Engineer: The target is the 3-oxoacyl-[acyl-carrier-protein] reductase FabG: MSVAGQTWWIVGASEGLGRALAQAMAAEGARLVLSARNAGRLEDLAAGLRDARAVAFDVTDPLASATAAAAAGPVDGVIYCVGLYTPMTAQTWNPDEACAIAEANFIGALRLLGHVVPAMIVRRRGRVVLIGSLAGHRGLPGAIGYGASKAAIMHLAENLHADLHGTGVAVQVVNPGFIETRLTARNSFAMPQIMPPAAAAARVMRAIAGGRFSTSFPAPFAWLFLLGRWLPLGVFHALLRRGSR

The starting nanobody, numbered sequentially, is: EVQLVESGGGLVQPGGSLRLSCAASGFTLSDYWMSWVRQAPGKGLEWIGRIDDEDAELYNPSLKSLVTISRDNSKNTLYLQMNSLRAEDTATYYCAREKQTGPPNLSGGGGGYDYWGQGTTVTVSS

Modelled complex:
Amino acid sequence: MSVAGQTWWIVGASEGLGRALAQAMAAEGARLVLSARNAGRLEDLAAGLRDARAVAFDVTDPLASATAAAAAGPVDGVIYCVGLYTPMTAQTWNPDEACAIAEANFIGALRLLGHVVPAMIVRRRGRVVLIGSLAGHRGLPGAIGYGASKAAIMHLAENLHADLHGTGVAVQVVNPGFIETRLTARNSFAMPQIMPPAAAAARVMRAIAGGRFSTSFPAPFAWLFLLGRWLPLGVFHALLRRGSR
Amino acid sequence: EVQLVESGGGLVQPGGSLRLSCAASGFTLSDYWMSWVRQAPGKGLEWIGRIDDEDAELYNPSLKSLVTISRDNSKNTLYLQMNSLRAEDTATYYCAREKQTGPPNLSGGGGGYDYWGQGTTVTVSS
């Protein structure tokens, strides 16, 4: 399915995968509505794209999503691409930070989609794309807050898939592995098959074009998580410890 | 040697504003995730917020309307702007550098701070 000539709303667009998606979708001829907290970064991004506009708001503000949805107007598709992460173990648990992550990554989606999906159902057309994570398939060490928030997003995608059957509204969930940042470019972390944001965005674009409900990448790293769901959890974690040697 | 030095604390009246500074040396500030943390007298540590290596900000939900984190990479300095200060904001304020453990990984590492400043004390009183 082509995005050319369609209007798409990217939430979480100012940096990382969301920014790369904005660039990739614009290159495919989409009209864009771009949202993130930082209005300046959004306006700079929008100015560099042929047909894009900024609607800045904070997904964690309970009152902002309705106003943002009105400003976005009717859209053919929405991508919720908020994926805030802080490394956190049970030993380093920061409860306020864990809650902030969950609010941005998951609660924000509940609020936003509640103002977008009903209109799509009335029109009997639309597409919802949720960005999950390989970390959401099974619990990983070092992901307190983040892993659960991504698992929640991925489960929400399944709920939407079930509820939206026959409505003309499509749902997809796309689950990337590791994506480069400036931090990772200068340090050697144990991040199998890490991808630049542009490469991850290209894979998301292929998933949108292909229409499959769930896509996890990159292979073969993604297969550890997909196949690992069939293992007892202790075996899965033991294999992760051996594989990270 | 890595050092973090906070400054800008002092006595301020309720309703007032204050900007704290954290001067970093021995490393490039923009390459690291940086947090502000505070400790009120007799209380535990309270996380205020963080700025990441791509300048994305994340705040404690209870404080996000009152504080703003920024940095000036040319001065290698982190800032905390605080507004509408209350007596309960009386605390020692620290900047902290996050350990470079990266996203979730297979080795089970993650989280925490490897360097802290000495702190700067803010007293909110009439």
């Amino acid at each position: 399915m082509s995005v050319a000539g369609q209007t798409w709303w990217i939430v979480g667009a100012s940096e990382g995968l969301g920014r790369a998606l904005a660039q990739a979708m614009a290159a495919e001829g989409a009209r864009l509505v771009l949202s993130a907290r930082n209005a300046g970064r959004l306006e700079d991004l929008a100015a560099g794209l042929r047909d894009a506009r900024a609607v800045a708001f904070d997904v964690t503000d309970p009152l902002a999503s309705a106003t943002a949805a009105a400003a976005a107007g009717p859209v053919d598709g929405v991508i919720y691409c908020v994926g805030l992460y802080t490394p956190m173990t049970a030993q380093t648990w920061n409860p306020d930070e864990a809650c902030a992550i969950a609010e941005a990554n998951f609660i924000g989606a509940l609020r936003l989609l509640g103002h977008v999906v009903p209109a799509m159902i009335v029109r009997r057309r639309g597409r919802v794309v949720l960005i999950g994570s390989l970390a959401g398939h099974r619990g990983l060490p070092g992901a307190i807050g983040y892993g659960a928030s991504k698992a929640a997003i991925m489960h929400l995608a399944e709920n939407l898939h079930a509820d939206l059957h026959g409505t003309g509204v499509a749902v997809q969930v796309v689950n990337p592995g590791f994506i480069e940042t400036r931090l990772t470019a200068r340090n050697s972390f144990a991040m199998p098959q890490i991808m630049p944001p542009a490469a991850a965005a290209a894979r998301v674009m292929r998933a949108i074009a292909g229409g499959r409900f769930s896509t996890s990448f990159p292979a073969p790293f993604a297969w550890l998580f997909l196949l690992g769901r069939w293992l007892p959890l202790g075996v899965f974690h033991a294999l992760l410890r051996r594989g990270s040697r | 040697e890595v050092q973090l030095v906070e400054s800008g604390g002092g006595l301020v009246q309720p309703g007032g504003s204050l900007r704290l500074s954290c001067a970093a040396s021995g490393f490039t500030l923009s390459d690291y995730w940086m947090s502000w943390v505070r400790q009120a007298p007799g209380k535990g540590l309270e996380w205020i917020g963080r700025i990441d290596d791509e300048d994305a900000e994340l705040y404690n939900p209870s404080l996000k309307s009152l504080v703003t984190i920024s940095r000036d990479n040319s001065k290698n300095t982190l800032y905390l702007q605080m507004n509408s200060l209350r007596a309960e904001d009386t605390a020692t304020y620290y900047c902290a550098r996050e350990k470079q453990t990266g996203p979730p990984n297979l080795s089970g590492g993650g989280g925490g701070y490897d360097y802290w400043g000495q702190g700067t004390t803010v007293t909110v009183s009439s």

Analyst: All structures and binding changes here are computational predictions, not observations.

Engineer: What does P104H/N105Q/G110L do in the binder's CDR3?

Analyst: Pro104 rests against the target's Tyr85, Ala143 and Tyr146, while Asn105 and Gly110 only graze FabG. Predicted affinity decreases, so the starting design remains the current lead. The mutant has no reliable pose, and no single substitution can be blamed.

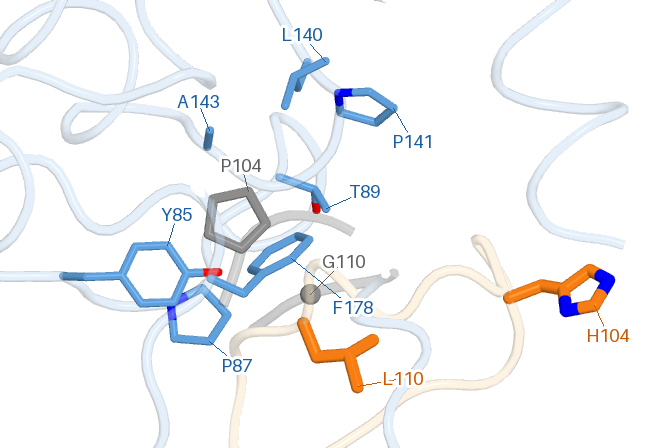
P104H and G110L overlaid on the starting pose near target Tyr85, Pro87 and Ala143, with old side chains gray, new ones orange and target residues blue. Dashes in these pictures mark polar contacts in a single prediction; the text counts only contacts that most of the models share.

Engineer: And G102P/P104Y/L106F, in the same loop?

Analyst: Alongside Pro104's contacts, Gly102's backbone hydrogen-bonds to target Tyr85, and Leu106 touches target Leu240 and bonds through its backbone to Ser244. This mutant ranks higher and becomes the current lead. Pro102 now meets FabG's Phe189, Tyr104 its Leu140 and Phe178, and Phe106 its Pro141, Leu240 and Ser244. Together, these mostly hydrophobic contacts may outweigh the lost backbone hydrogen bonds, including one between binder Gly111 and target Pro87.

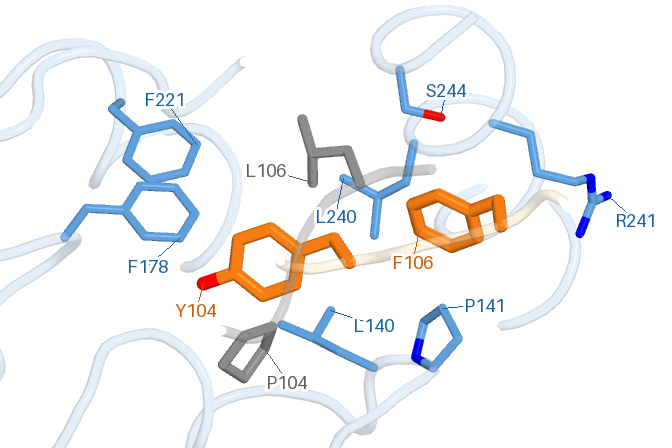
P104Y and L106F near target Leu140, Pro141, Phe178 and Leu240.

Engineer: What about D53Y in CDR2?

Analyst: Asp53 hydrogen-bonds with the target's Arg182 and the backbone of Leu183, and also leans on that leucine. The substitution is expected to reduce affinity sharply. No dependable pose emerges, but a bulky ring probably cannot reproduce aspartate's close polar fit.

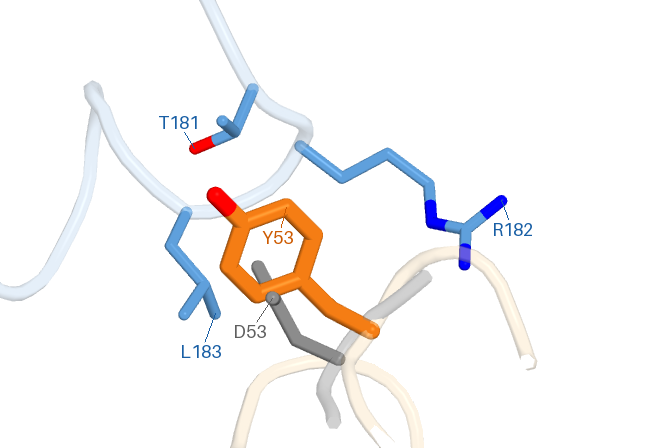
D53Y beside target Thr181, Arg182 and Leu183.

Engineer: How does P102G/F106L/S107G fare in CDR3?

Analyst: Pro102 contacts target Phe189, Phe106 contacts target Pro141, Leu240 and Ser244, and Ser107 has no consistent partner. The mutant comes out behind in the prediction, with its placement uncertain. Reduced packing and a floppier loop could both contribute.

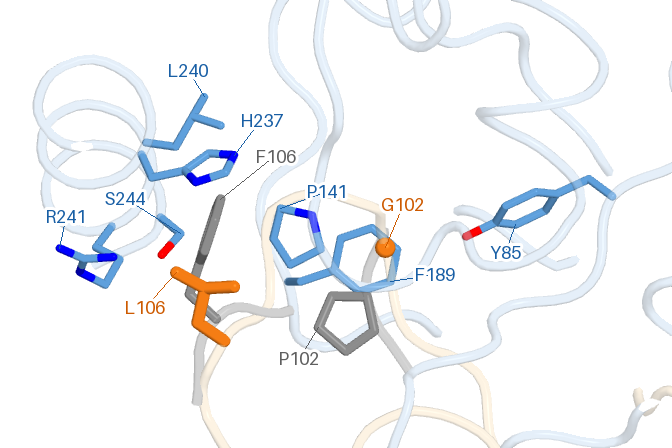
P102G and F106L with target Phe189, Pro141 and Leu240.

Engineer: What happens with R50W in CDR2?

Analyst: Arg50 hydrogen-bonds to the target's Thr86 and Tyr85 backbone. Predicted affinity decreases steeply. The new contacts are unresolved, though tryptophan likely lacks the reach and multiple donors needed to keep both bonds.

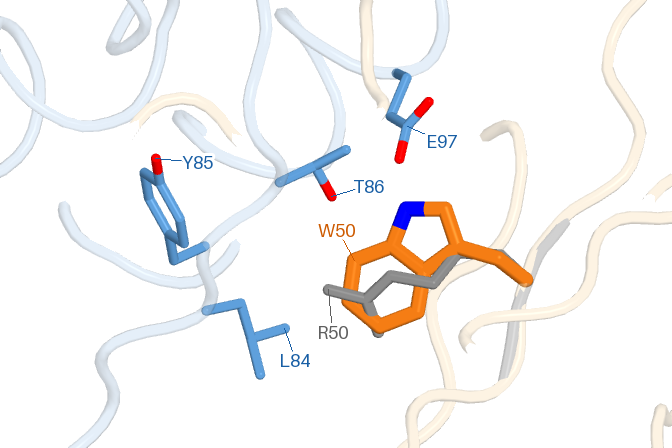
R50W overlaid on the current lead's pose near target Tyr85, Thr86 and Glu97.

Engineer: And E98D in CDR3?

Analyst: Glu98 lies near the target's Glu97, another negative charge. The mutant ranks far lower and cannot be placed reliably. Aspartate keeps the charge on a shorter side chain, and the contacts do not explain the loss.

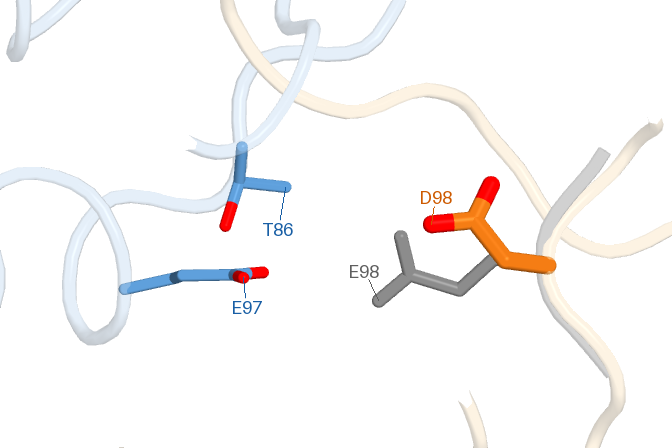
E98D overlaid on the current lead's pose beside target Thr86 and Glu97.

Engineer: What does Y104F do?

Analyst: In CDR3, Tyr104 lies against target Leu140 and Phe178. Removing its hydroxyl is predicted to boost binding greatly, making this the current lead. Phe104 keeps both partners and adds the target's Tyr85, Ala135, Ala143 and Tyr146, while binder Phe106 gains target His237. This largely nonpolar pocket probably accepts the ring more readily with no hydroxyl to bury.

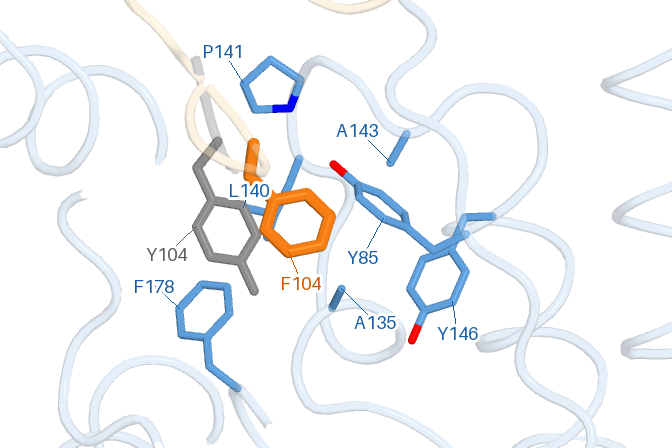
Y104F among target Tyr85, Ala135, Leu140, Ala143, Tyr146 and Phe178.

Engineer: How about F106Y, two residues along?

Analyst: Phe106 now touches the target's Leu140, Pro141, His237, Leu240 and Arg241. Predicted affinity is essentially unchanged, and the current lead keeps phenylalanine. Tyr106 loses Leu140 and His237 but makes a backbone hydrogen bond to target Ser244, which binder Asn105 also contacts. The gains and losses plausibly cancel.

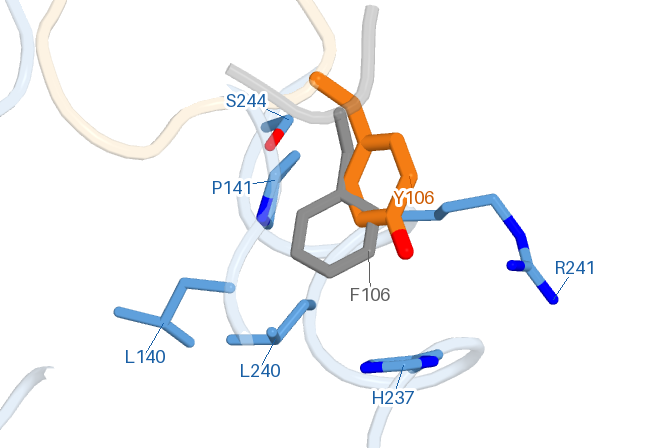
F106Y near target Pro141, Leu240, Arg241 and Ser244.

Engineer: What about E54W in CDR2?

Analyst: Glu54 sits against target Thr181 and Arg182, hydrogen-bonding to the latter's backbone. The substitution is predicted to diminish binding. Trp54 touches target Glu15 and Thr181 and bonds through its backbone to Arg41, while binder Thr101 picks up target Pro87. These additions apparently fail to replace the hold on Arg182.

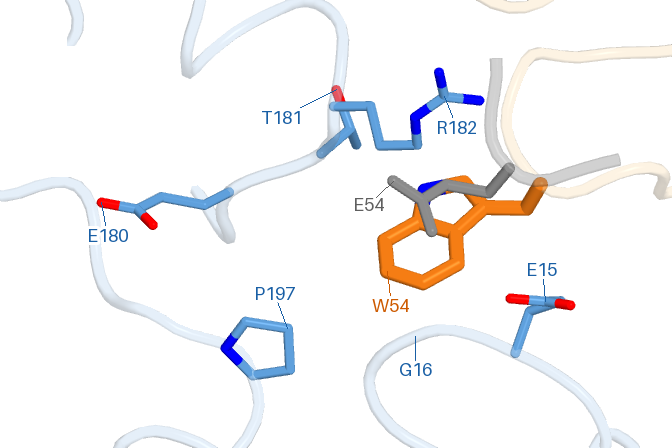
E54W beside target Glu15, Thr181 and Arg182.

Engineer: And D53L/F104L/G111V, spanning CDR2 and CDR3?

Analyst: Asp53 hydrogen-bonds along target Thr181 to Leu183, Phe104 fills its pocket, and Gly111 brushes target Pro87 and Thr92. The mutant comes out far behind in the prediction, without a trustworthy pose. Lost polar bonds and a poorer pocket fit are plausible causes, but the three effects cannot be separated.

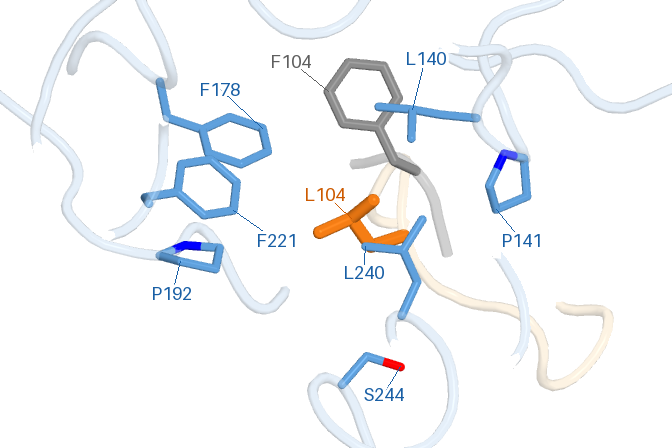
F104L with target Leu140, Pro141 and Phe178.

Engineer: How does W33F in CDR1 compare?

Analyst: Trp33 contacts the target's Tyr85, Thr86, Pro87 and Leu183. The substitution is expected to enhance affinity and joins the current lead. Phe33 keeps all but Tyr85. Binder Arg50 gains a salt bridge to target Glu97, and binder Glu46 no longer sits near the like-charged target Asp96. The smaller ring may let the surrounding interface settle more favorably.

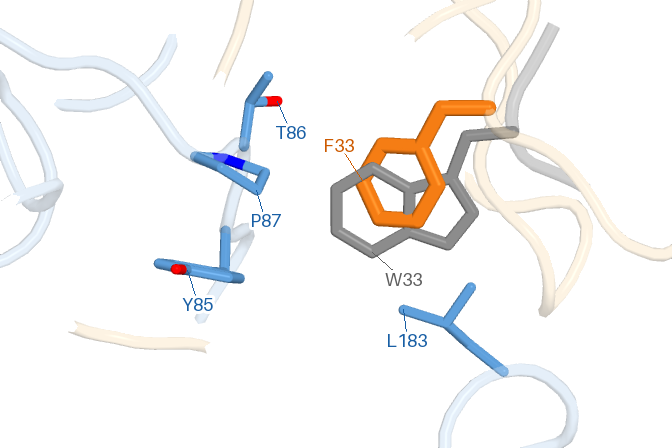
W33F against target Tyr85, Thr86, Pro87 and Leu183.

Engineer: What happens with G110F in CDR3?

Analyst: Gly110's backbone hydrogen-bonds to target Thr92 in the current lead. The mutant ranks lower. Phe110 reaches target Thr89 and Gln91 but loses that bond, suggesting that glycine allows a backbone approach that a large side chain hinders.

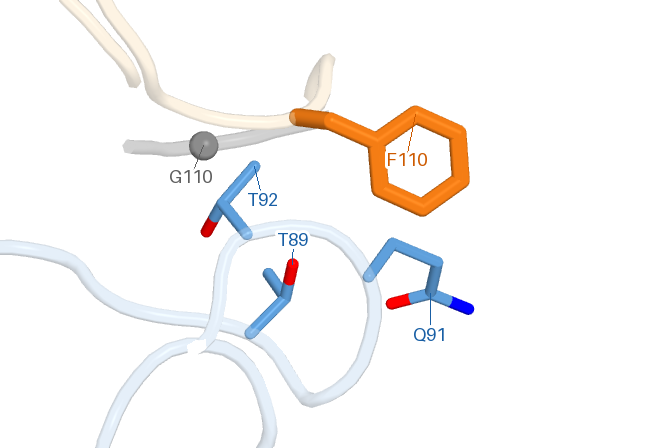
G110F near target Thr89, Gln91 and Thr92.

Engineer: And S30D/E54N/F106E, with one substitution in each CDR?

Analyst: Ser30 only skims target Arg182, Glu54 holds target Thr181 and the Arg182 backbone, and Phe106 covers the patch around target Pro141 and Leu240. Predicted affinity decreases greatly, and no clear pose results. A charge on that mostly hydrophobic patch is a likely cost, although no mutant isolates it.

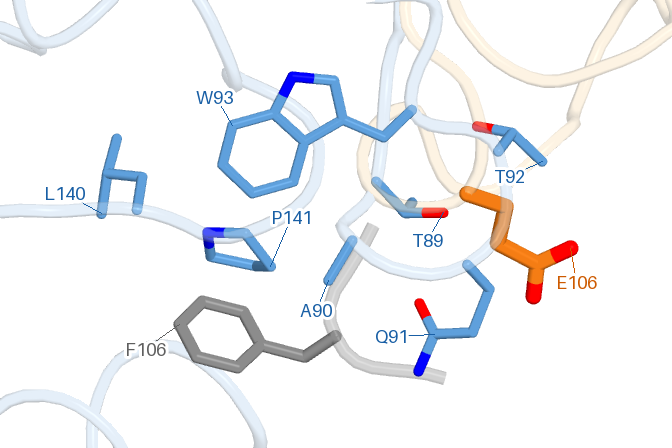
F106E overlaid on the current lead's pose, with target Trp93, Leu140 and Pro141.

Engineer: What does E57I do in CDR2?

Analyst: Glu57 forms a salt bridge with target Arg37. The mutant ranks about level, so the current lead stands. Ile57 gives up the bridge and makes only glancing contact with target Leu84, suggesting that this charge pair contributes little overall.

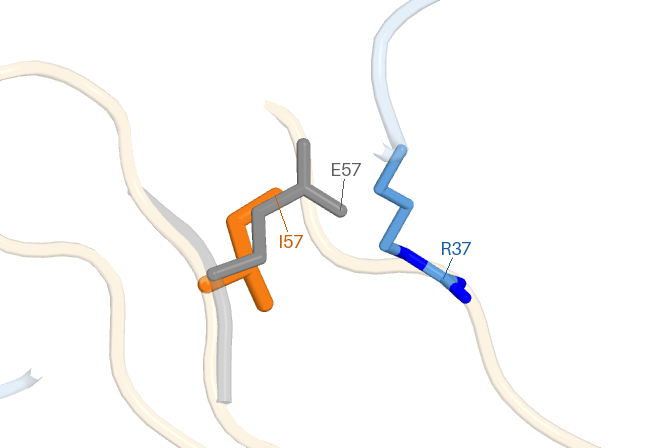
E57I beside target Arg37.

Engineer: Which design is best overall?

Analyst: The one carrying W33F/G102P/P104F/L106F, which ranks far higher than the start and has a confidently predicted interface: EVQLVESGGGLVQPGGSLRLSCAASGFTLSDYFMSWVRQAPGKGLEWIGRIDDEDAELYNPSLKSLVTISRDNSKNTLYLQMNSLRAEDTATYYCAREKQTPPFNFSGGGGGYDYWGQGTTVTVSS

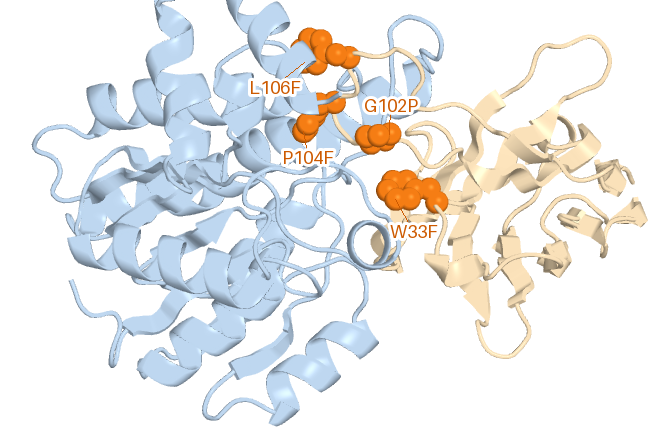
The final complex, with FabG pale blue, the binder pale orange and side chains differing from the start as orange spheres.

Engineer: So what does this target want from a binder?

Analyst: The predictions favor a hydrophobic stretch in CDR3. Position 104 does best with phenylalanine, free of a hydroxyl, in the target pocket lined by Tyr85, Leu140, Tyr146 and Phe178. Position 106 takes phenylalanine or tyrosine against target Pro141 and Leu240. Binder Pro102 meets target Phe189, though its individual contribution is unknown. In CDR1, phenylalanine is preferred to tryptophan at 33.

They also favor polar anchors in CDR2: Arg50 for the target's Tyr85, Thr86 and Glu97, and Asp53 and Glu54 for its Thr181 to Leu183 segment. Binder position 57 appears more tolerant. The predictions argue against large aromatics at binder positions 50, 53 and 54, against bulk in place of Gly110, and against shortening Glu98.